Side-chain changes in a minibinder against a DUF3343 protein

Our target is a DUF3343 domain-containing protein from Eubacteriales.

Here is its sequence: MSECYLSLVSLTYAYKAKESLRRRGISCRIVYTPEHLHTRGCGYSVAVQGDCERAARVLRQDGIKILN

And here is the starting minibinder: MEELIERLIDELGVEDPRLREYVRAELRRELYHGLLEDIMAEARRQGIPEPSARTKARIAMRMFGPELRAIVRMLRREVEAEEAAASD

None of this has been tested at the bench, so every structure and every change in binding is a model's prediction.

The starting sequence is our reference until a design outranks it. The first design makes two mutations in the binder's fourth helix, E to D at position 67 and I to A at position 71. Together they are predicted to impair binding severely. In the reference, E67 forms a salt bridge with the target's K16, and I71 rests against the target's L11, T12 and Y15. With both shortened, the binder cannot be placed reliably. Lost reach and lost hydrophobic contact are plausible causes, but we cannot separate them, and we keep neither mutation.

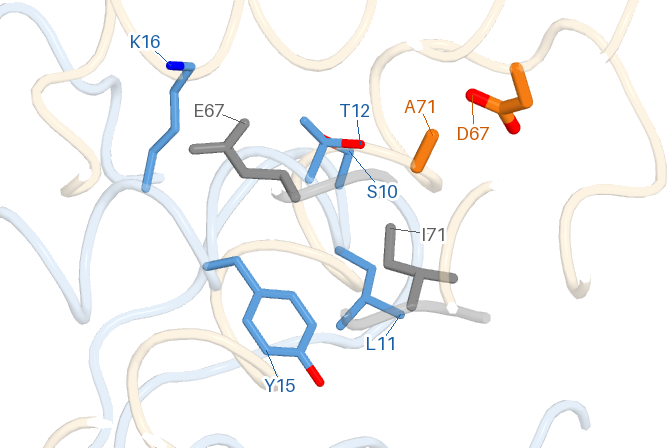
E to D at position 67 and I to A at position 71 are laid onto the reference pose, with old side chains gray, new ones orange, and target residues S10, L11, T12, Y15 and K16 blue. Dashes in these pictures mark polar contacts in a single prediction; only those that persist from model to model count as bonds in the text.

Next we take E to Y at position 30, in the second helix, with A to S at position 70, in the fourth. This pair is also predicted to impair binding greatly. The binder's E30 hydrogen bonds to the target's S10 and T12 and to the backbone of L11 and T12, while A70 lies against the target's Y15. No trustworthy complex emerges for the new design. A bulky ring probably cannot replace that carboxylate, although the serine may contribute too.

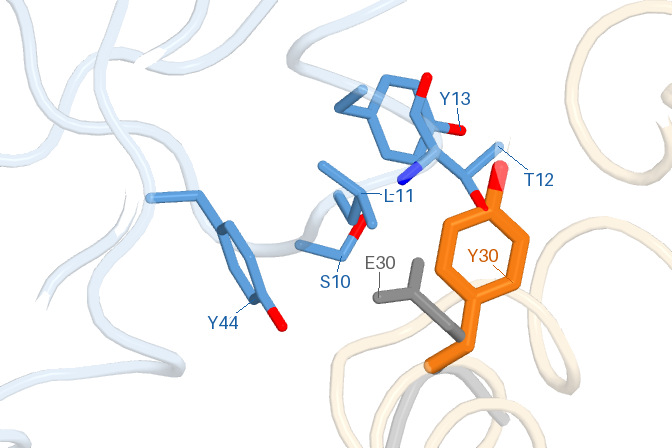
E to Y at position 30 is laid onto the reference pose, near target residues S10, L11, T12, Y13 and Y44.

Now consider E to L at position 26, in the second helix. It is predicted to improve binding. The glutamate hydrogen bonds to the target's Y44, whereas the leucine only grazes the target's L11. Elsewhere, the binder's L75 gains contact with the target's L37. These contacts do not clearly explain the gain, though an uncharged side chain may sit more comfortably beside a leucine. This design becomes the reference.

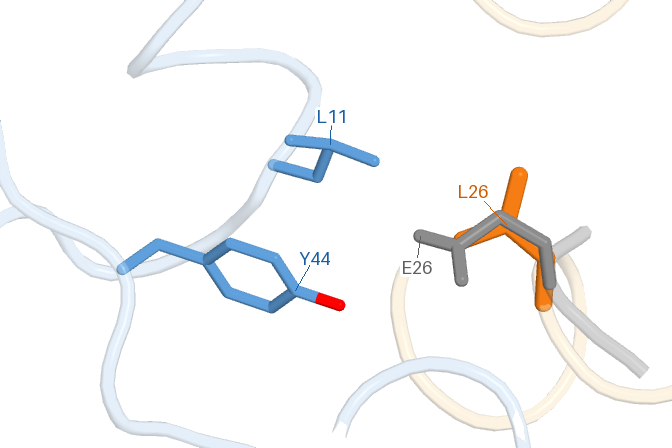
E to L at position 26 is shown with target residues L11 and Y44.

On that background, E to Y at position 67 is predicted to improve binding. The tyrosine gives up the salt bridge to the target's K16, but it still lies against Y15 and K16 and now reaches E19 on the same target helix. A broad ring covering that surface seems to be worth more than the charge pair. The gain comes even though the binder's M63 and F64 lose their contacts with K16, and L75 loses the target's L37. We carry Y67 forward along with L26.

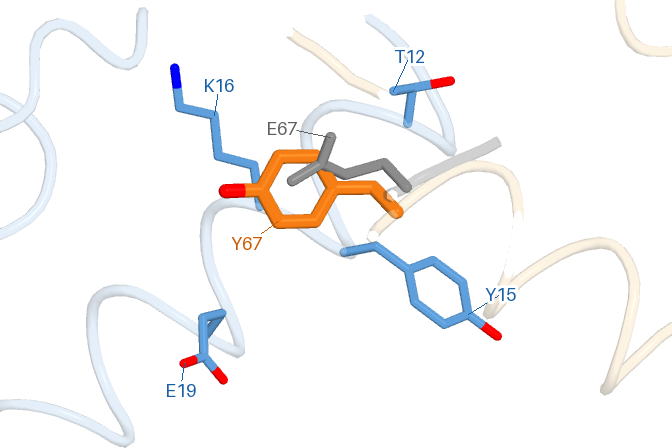
E to Y at position 67 is shown with target residues T12, Y15, K16 and E19.

One turn back along the fourth helix, we change F to I at position 64. The prediction is a large impairment of binding. The phenylalanine sits against the target's T12 and Y13, and with isoleucine there is no dependable pose to inspect. Both residues are hydrophobic, so the length or flat shape of the ring is probably what matters. F64 stays.

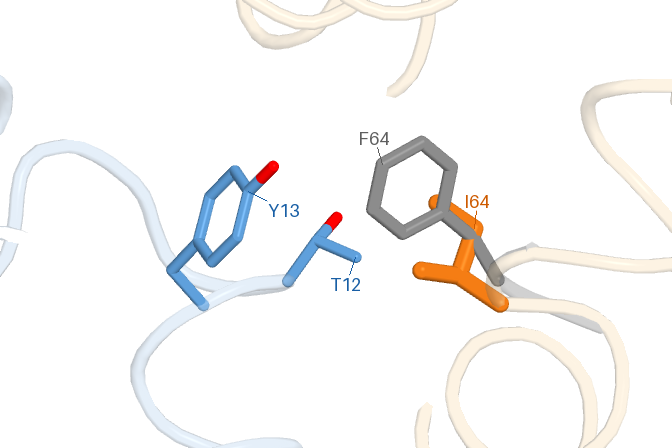
F to I at position 64 is laid onto the reference pose, beside target residues T12 and Y13.

What about E to I at position 30? It is predicted to impair binding sharply, and the binder's placement becomes uncertain. An isoleucine side chain cannot make the hydrogen bonds that glutamate offers to the target's S10, L11 and T12. Because this mutation comes alone, it gives us good reason to think those polar contacts help anchor the complex.

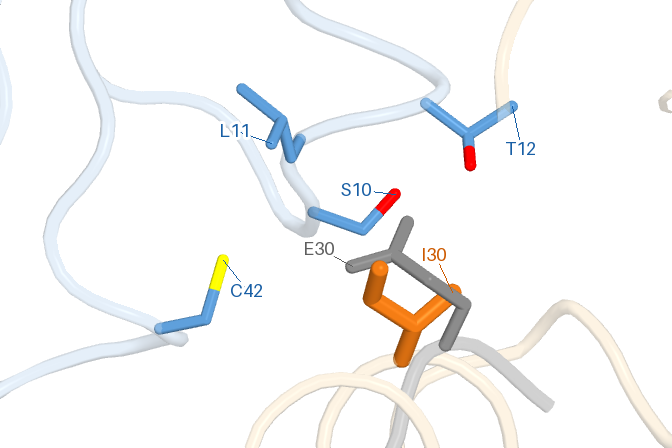
E to I at position 30 is shown with target residues S10, L11, T12 and C42.

The next design pairs E to D at position 30 with I to T at position 71, and it is predicted to impair binding heavily. Aspartate keeps the charge on a shorter arm, while threonine puts a smaller, more polar group where I71 meets the target's L11 and Y15. We get no reliable structure, and this design alone cannot tell us which mutation is responsible. The reference stands.

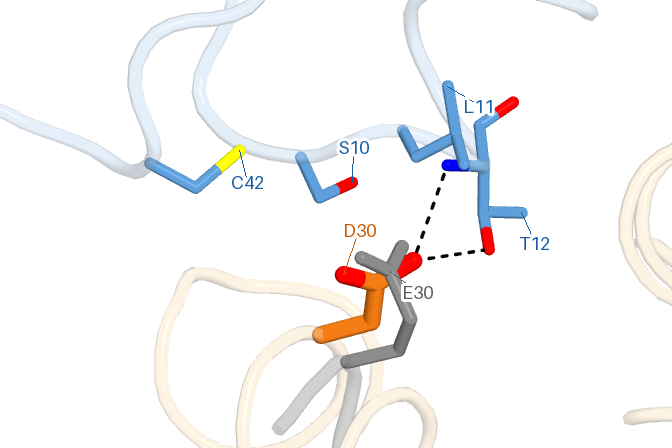
E to D at position 30 is shown with target residues S10, L11, T12 and C42.

Changing Y to W at position 67 is predicted to impair binding. Tryptophan still leans on the target's Y15 and K16, but the contact that tyrosine makes with E19 is gone. The larger ring apparently fits this stretch of helix less well, so we keep the tyrosine.

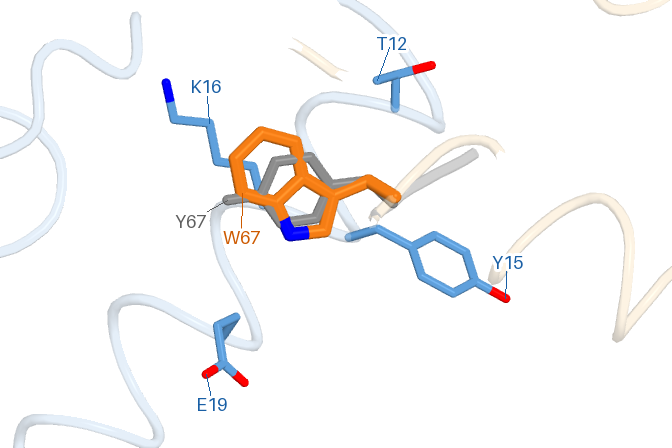
Y to W at position 67 is shown with target residues T12, Y15, K16 and E19.

Now we combine L to M at position 26 with E to D at position 30. The pair is predicted to improve binding. M26 lightly brushes the target's T12 as well as L11. D30 loses the hydrogen bond to the target's S10 but keeps those to T12 and to the backbone of L11 and T12. These residues begin a target helix, where exposed backbone NH groups generally welcome a carboxylate. The binder's R29 and H33 also gain contact with the target's C42, perhaps because the shorter acid allows a closer approach.

We cannot credit either mutation alone, and both go into the new reference. Since aspartate is accommodated here, suspicion for its earlier poor showing falls on the threonine at position 71.

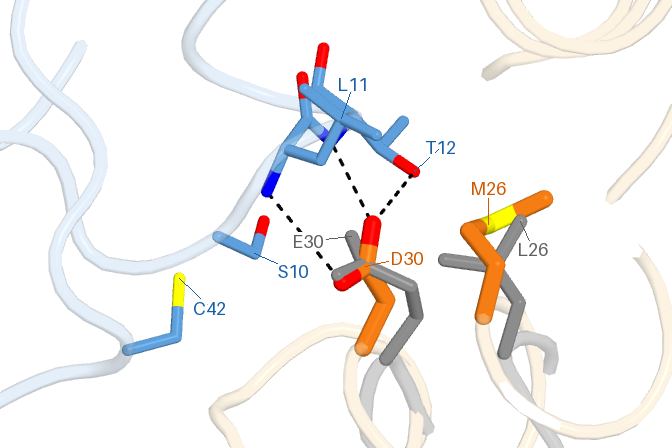
L to M at position 26 and E to D at position 30 are shown with target residues S10, L11, T12 and C42.

Back in the fourth helix, we try A to F at position 70. This is predicted to impair binding substantially. Both side chains touch the target's Y15, so the contacts leave the drop unexplained. There may simply be too little room for a ring. We stay with alanine.

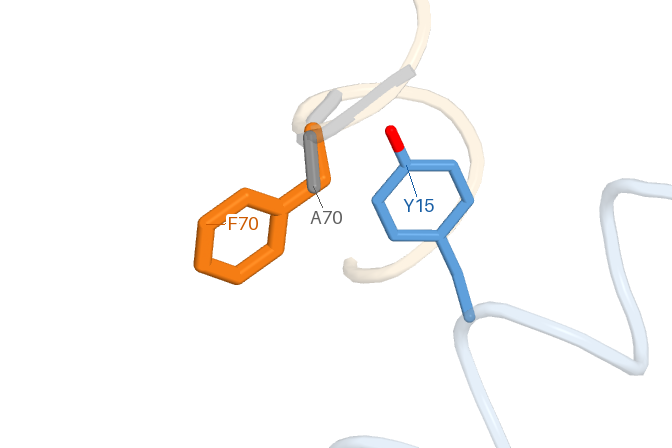
A to F at position 70 is shown with target residue Y15.

Take H to E at position 33, in the second helix, together with Y to H at position 67. A severe impairment of binding is predicted. H33 rests on the target's loop residues G41 and C42, whereas glutamate only skims the target's V9, S10 and R40. The binder's R29 also loses C42, and D30 no longer nestles against the target's L11. Histidine at position 67 keeps the same neighbours as tyrosine. The contact changes point toward position 33, but the smaller ring could cost something too, and neither mutation is kept.

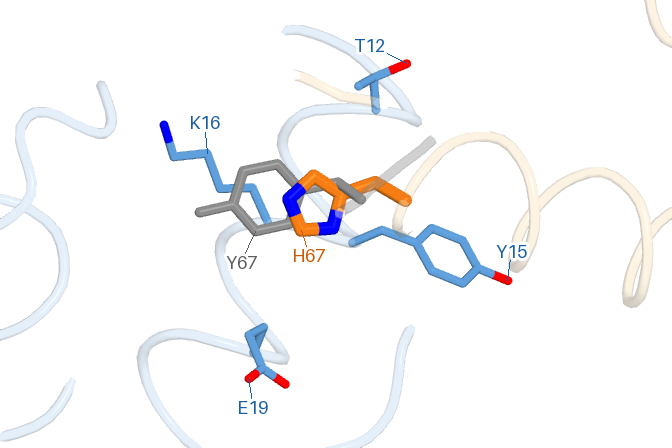
Y to H at position 67 is shown with target residues T12, Y15, K16 and E19.

With R to K at position 29, also in the second helix, binding is predicted to be essentially unchanged. Lysine keeps the contact with the target's C42 and adds a hydrogen bond to its backbone. That extra bond brings no evident advantage, and either long, positive side chain seems to serve. The reference retains arginine.

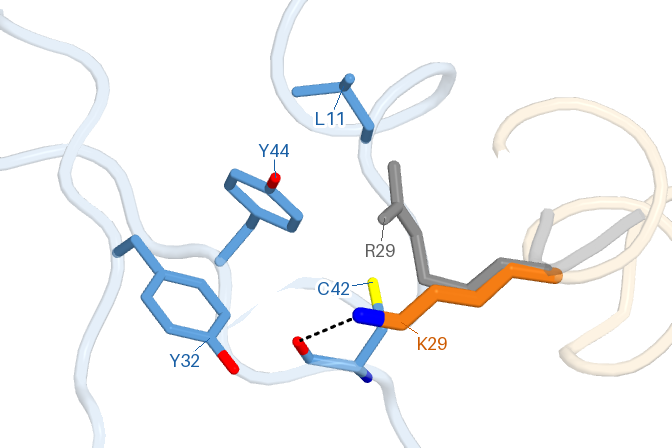
R to K at position 29 is shown with target residues L11, Y32, C42 and Y44.

At the same site, R to W at position 29 is predicted to impair binding. Tryptophan leaves the target's C42, lies against S10 and G41, and hydrogen bonds to the backbone of V9. The binder shifts as well: its H33 trades G41 and C42 for V9, and its D30 loses its close fit against the target's L11. The new contacts seem not to repay that disturbance.

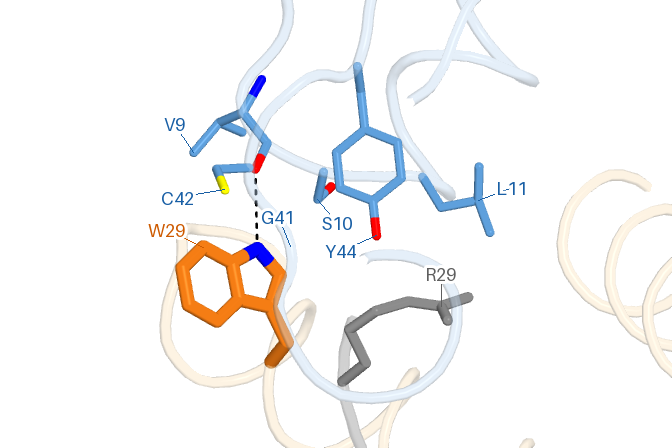
R to W at position 29 is shown with target residues V9, S10, L11, G41, C42 and Y44.

Then comes D to N at position 30, which is predicted to impair binding greatly. Asparagine keeps the hydrogen bonds to the target's T12 and to the backbone of L11 and T12, losing only the packing against L11. So small a change in contacts suggests that the negative charge itself matters, as we might expect at the start of a helix. D30 remains.

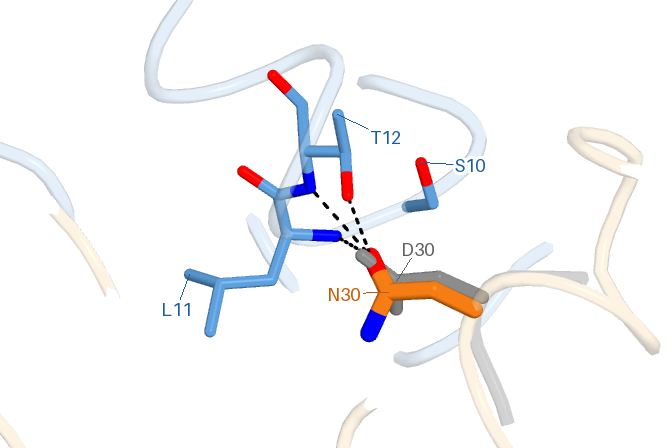
D to N at position 30 is shown with target residues S10, L11 and T12.

In the third helix, we change D to L at position 38. The model predicts that this impairs binding severely. The aspartate hydrogen bonds to the target's Y13, which a leucine side chain cannot do, and the new design settles into no convincing pose. That polar contact is probably an important one.

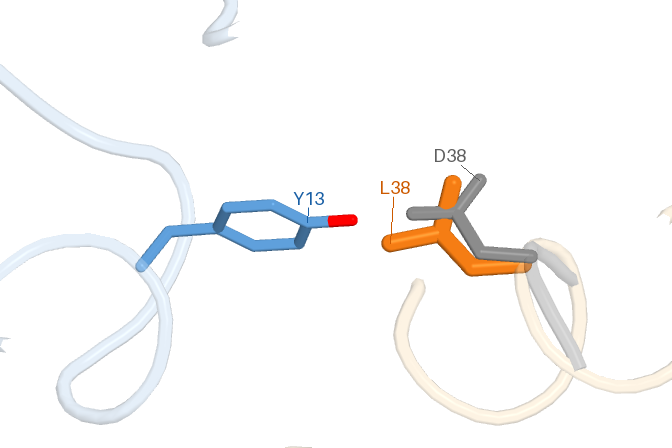
D to L at position 38 is laid onto the reference pose, beside target residue Y13.

Another design joins R to M at position 29 with I to V at position 71, and it is predicted to impair binding. Methionine finds no lasting contact with the target, and the binder's H33 also lets go of the target's C42. Valine still meets the target's L11 and Y15 but no longer reaches T12, which the binder's L68 now touches. Either mutation could account for the decline, and we keep neither.

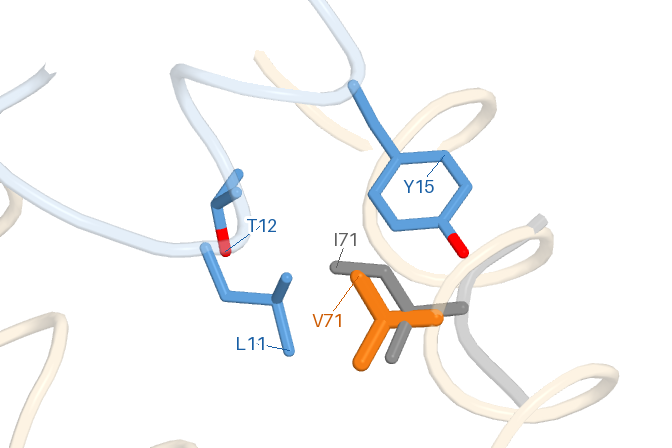
I to V at position 71 is shown with target residues L11, T12 and Y15.

The best design of the series therefore differs from the start by E to M at position 26, E to D at position 30 and E to Y at position 67. It is predicted to bind far better than the starting design, and its interface is modelled with confidence.

Here is its sequence: MEELIERLIDELGVEDPRLREYVRAMLRRDLYHGLLEDIMAEARRQGIPEPSARTKARIAMRMFGPYLRAIVRMLRREVEAEEAAASD

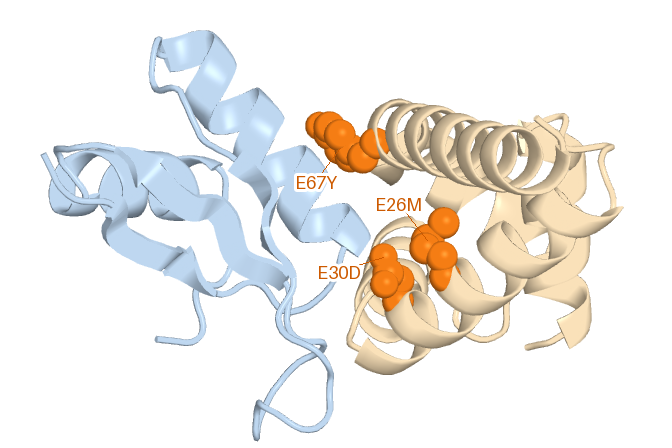
The whole final complex is shown with the target pale blue, the binder pale orange, and side chains that differ from the start as orange spheres.

So what does this target want from a binder? The predictions favor a carboxylate at binder position 30, facing the start of the target helix at L11 and T12. Aspartate does best when paired with methionine at position 26, where a nonpolar residue is preferred to glutamate. Along that target helix, they favor the binder's D38 for a hydrogen bond to Y13, the ring of F64 against T12 and Y13, and a tyrosine at position 67 across Y15, K16 and E19. A small alanine at position 70 and a full-sized isoleucine at position 71 complete the fit around the target's Y15. Beside the target's C42 loop, they favor arginine or lysine at position 29 and, less certainly, histidine at position 33.

The predictions argue most strongly against removing the acid at position 30 or 38, replacing the ring at position 64 with a branched chain, or putting a ring at position 70. They also disfavor tryptophan at position 29 or 67. Smaller residues at position 71 look risky too, though we have seen them only alongside other mutations.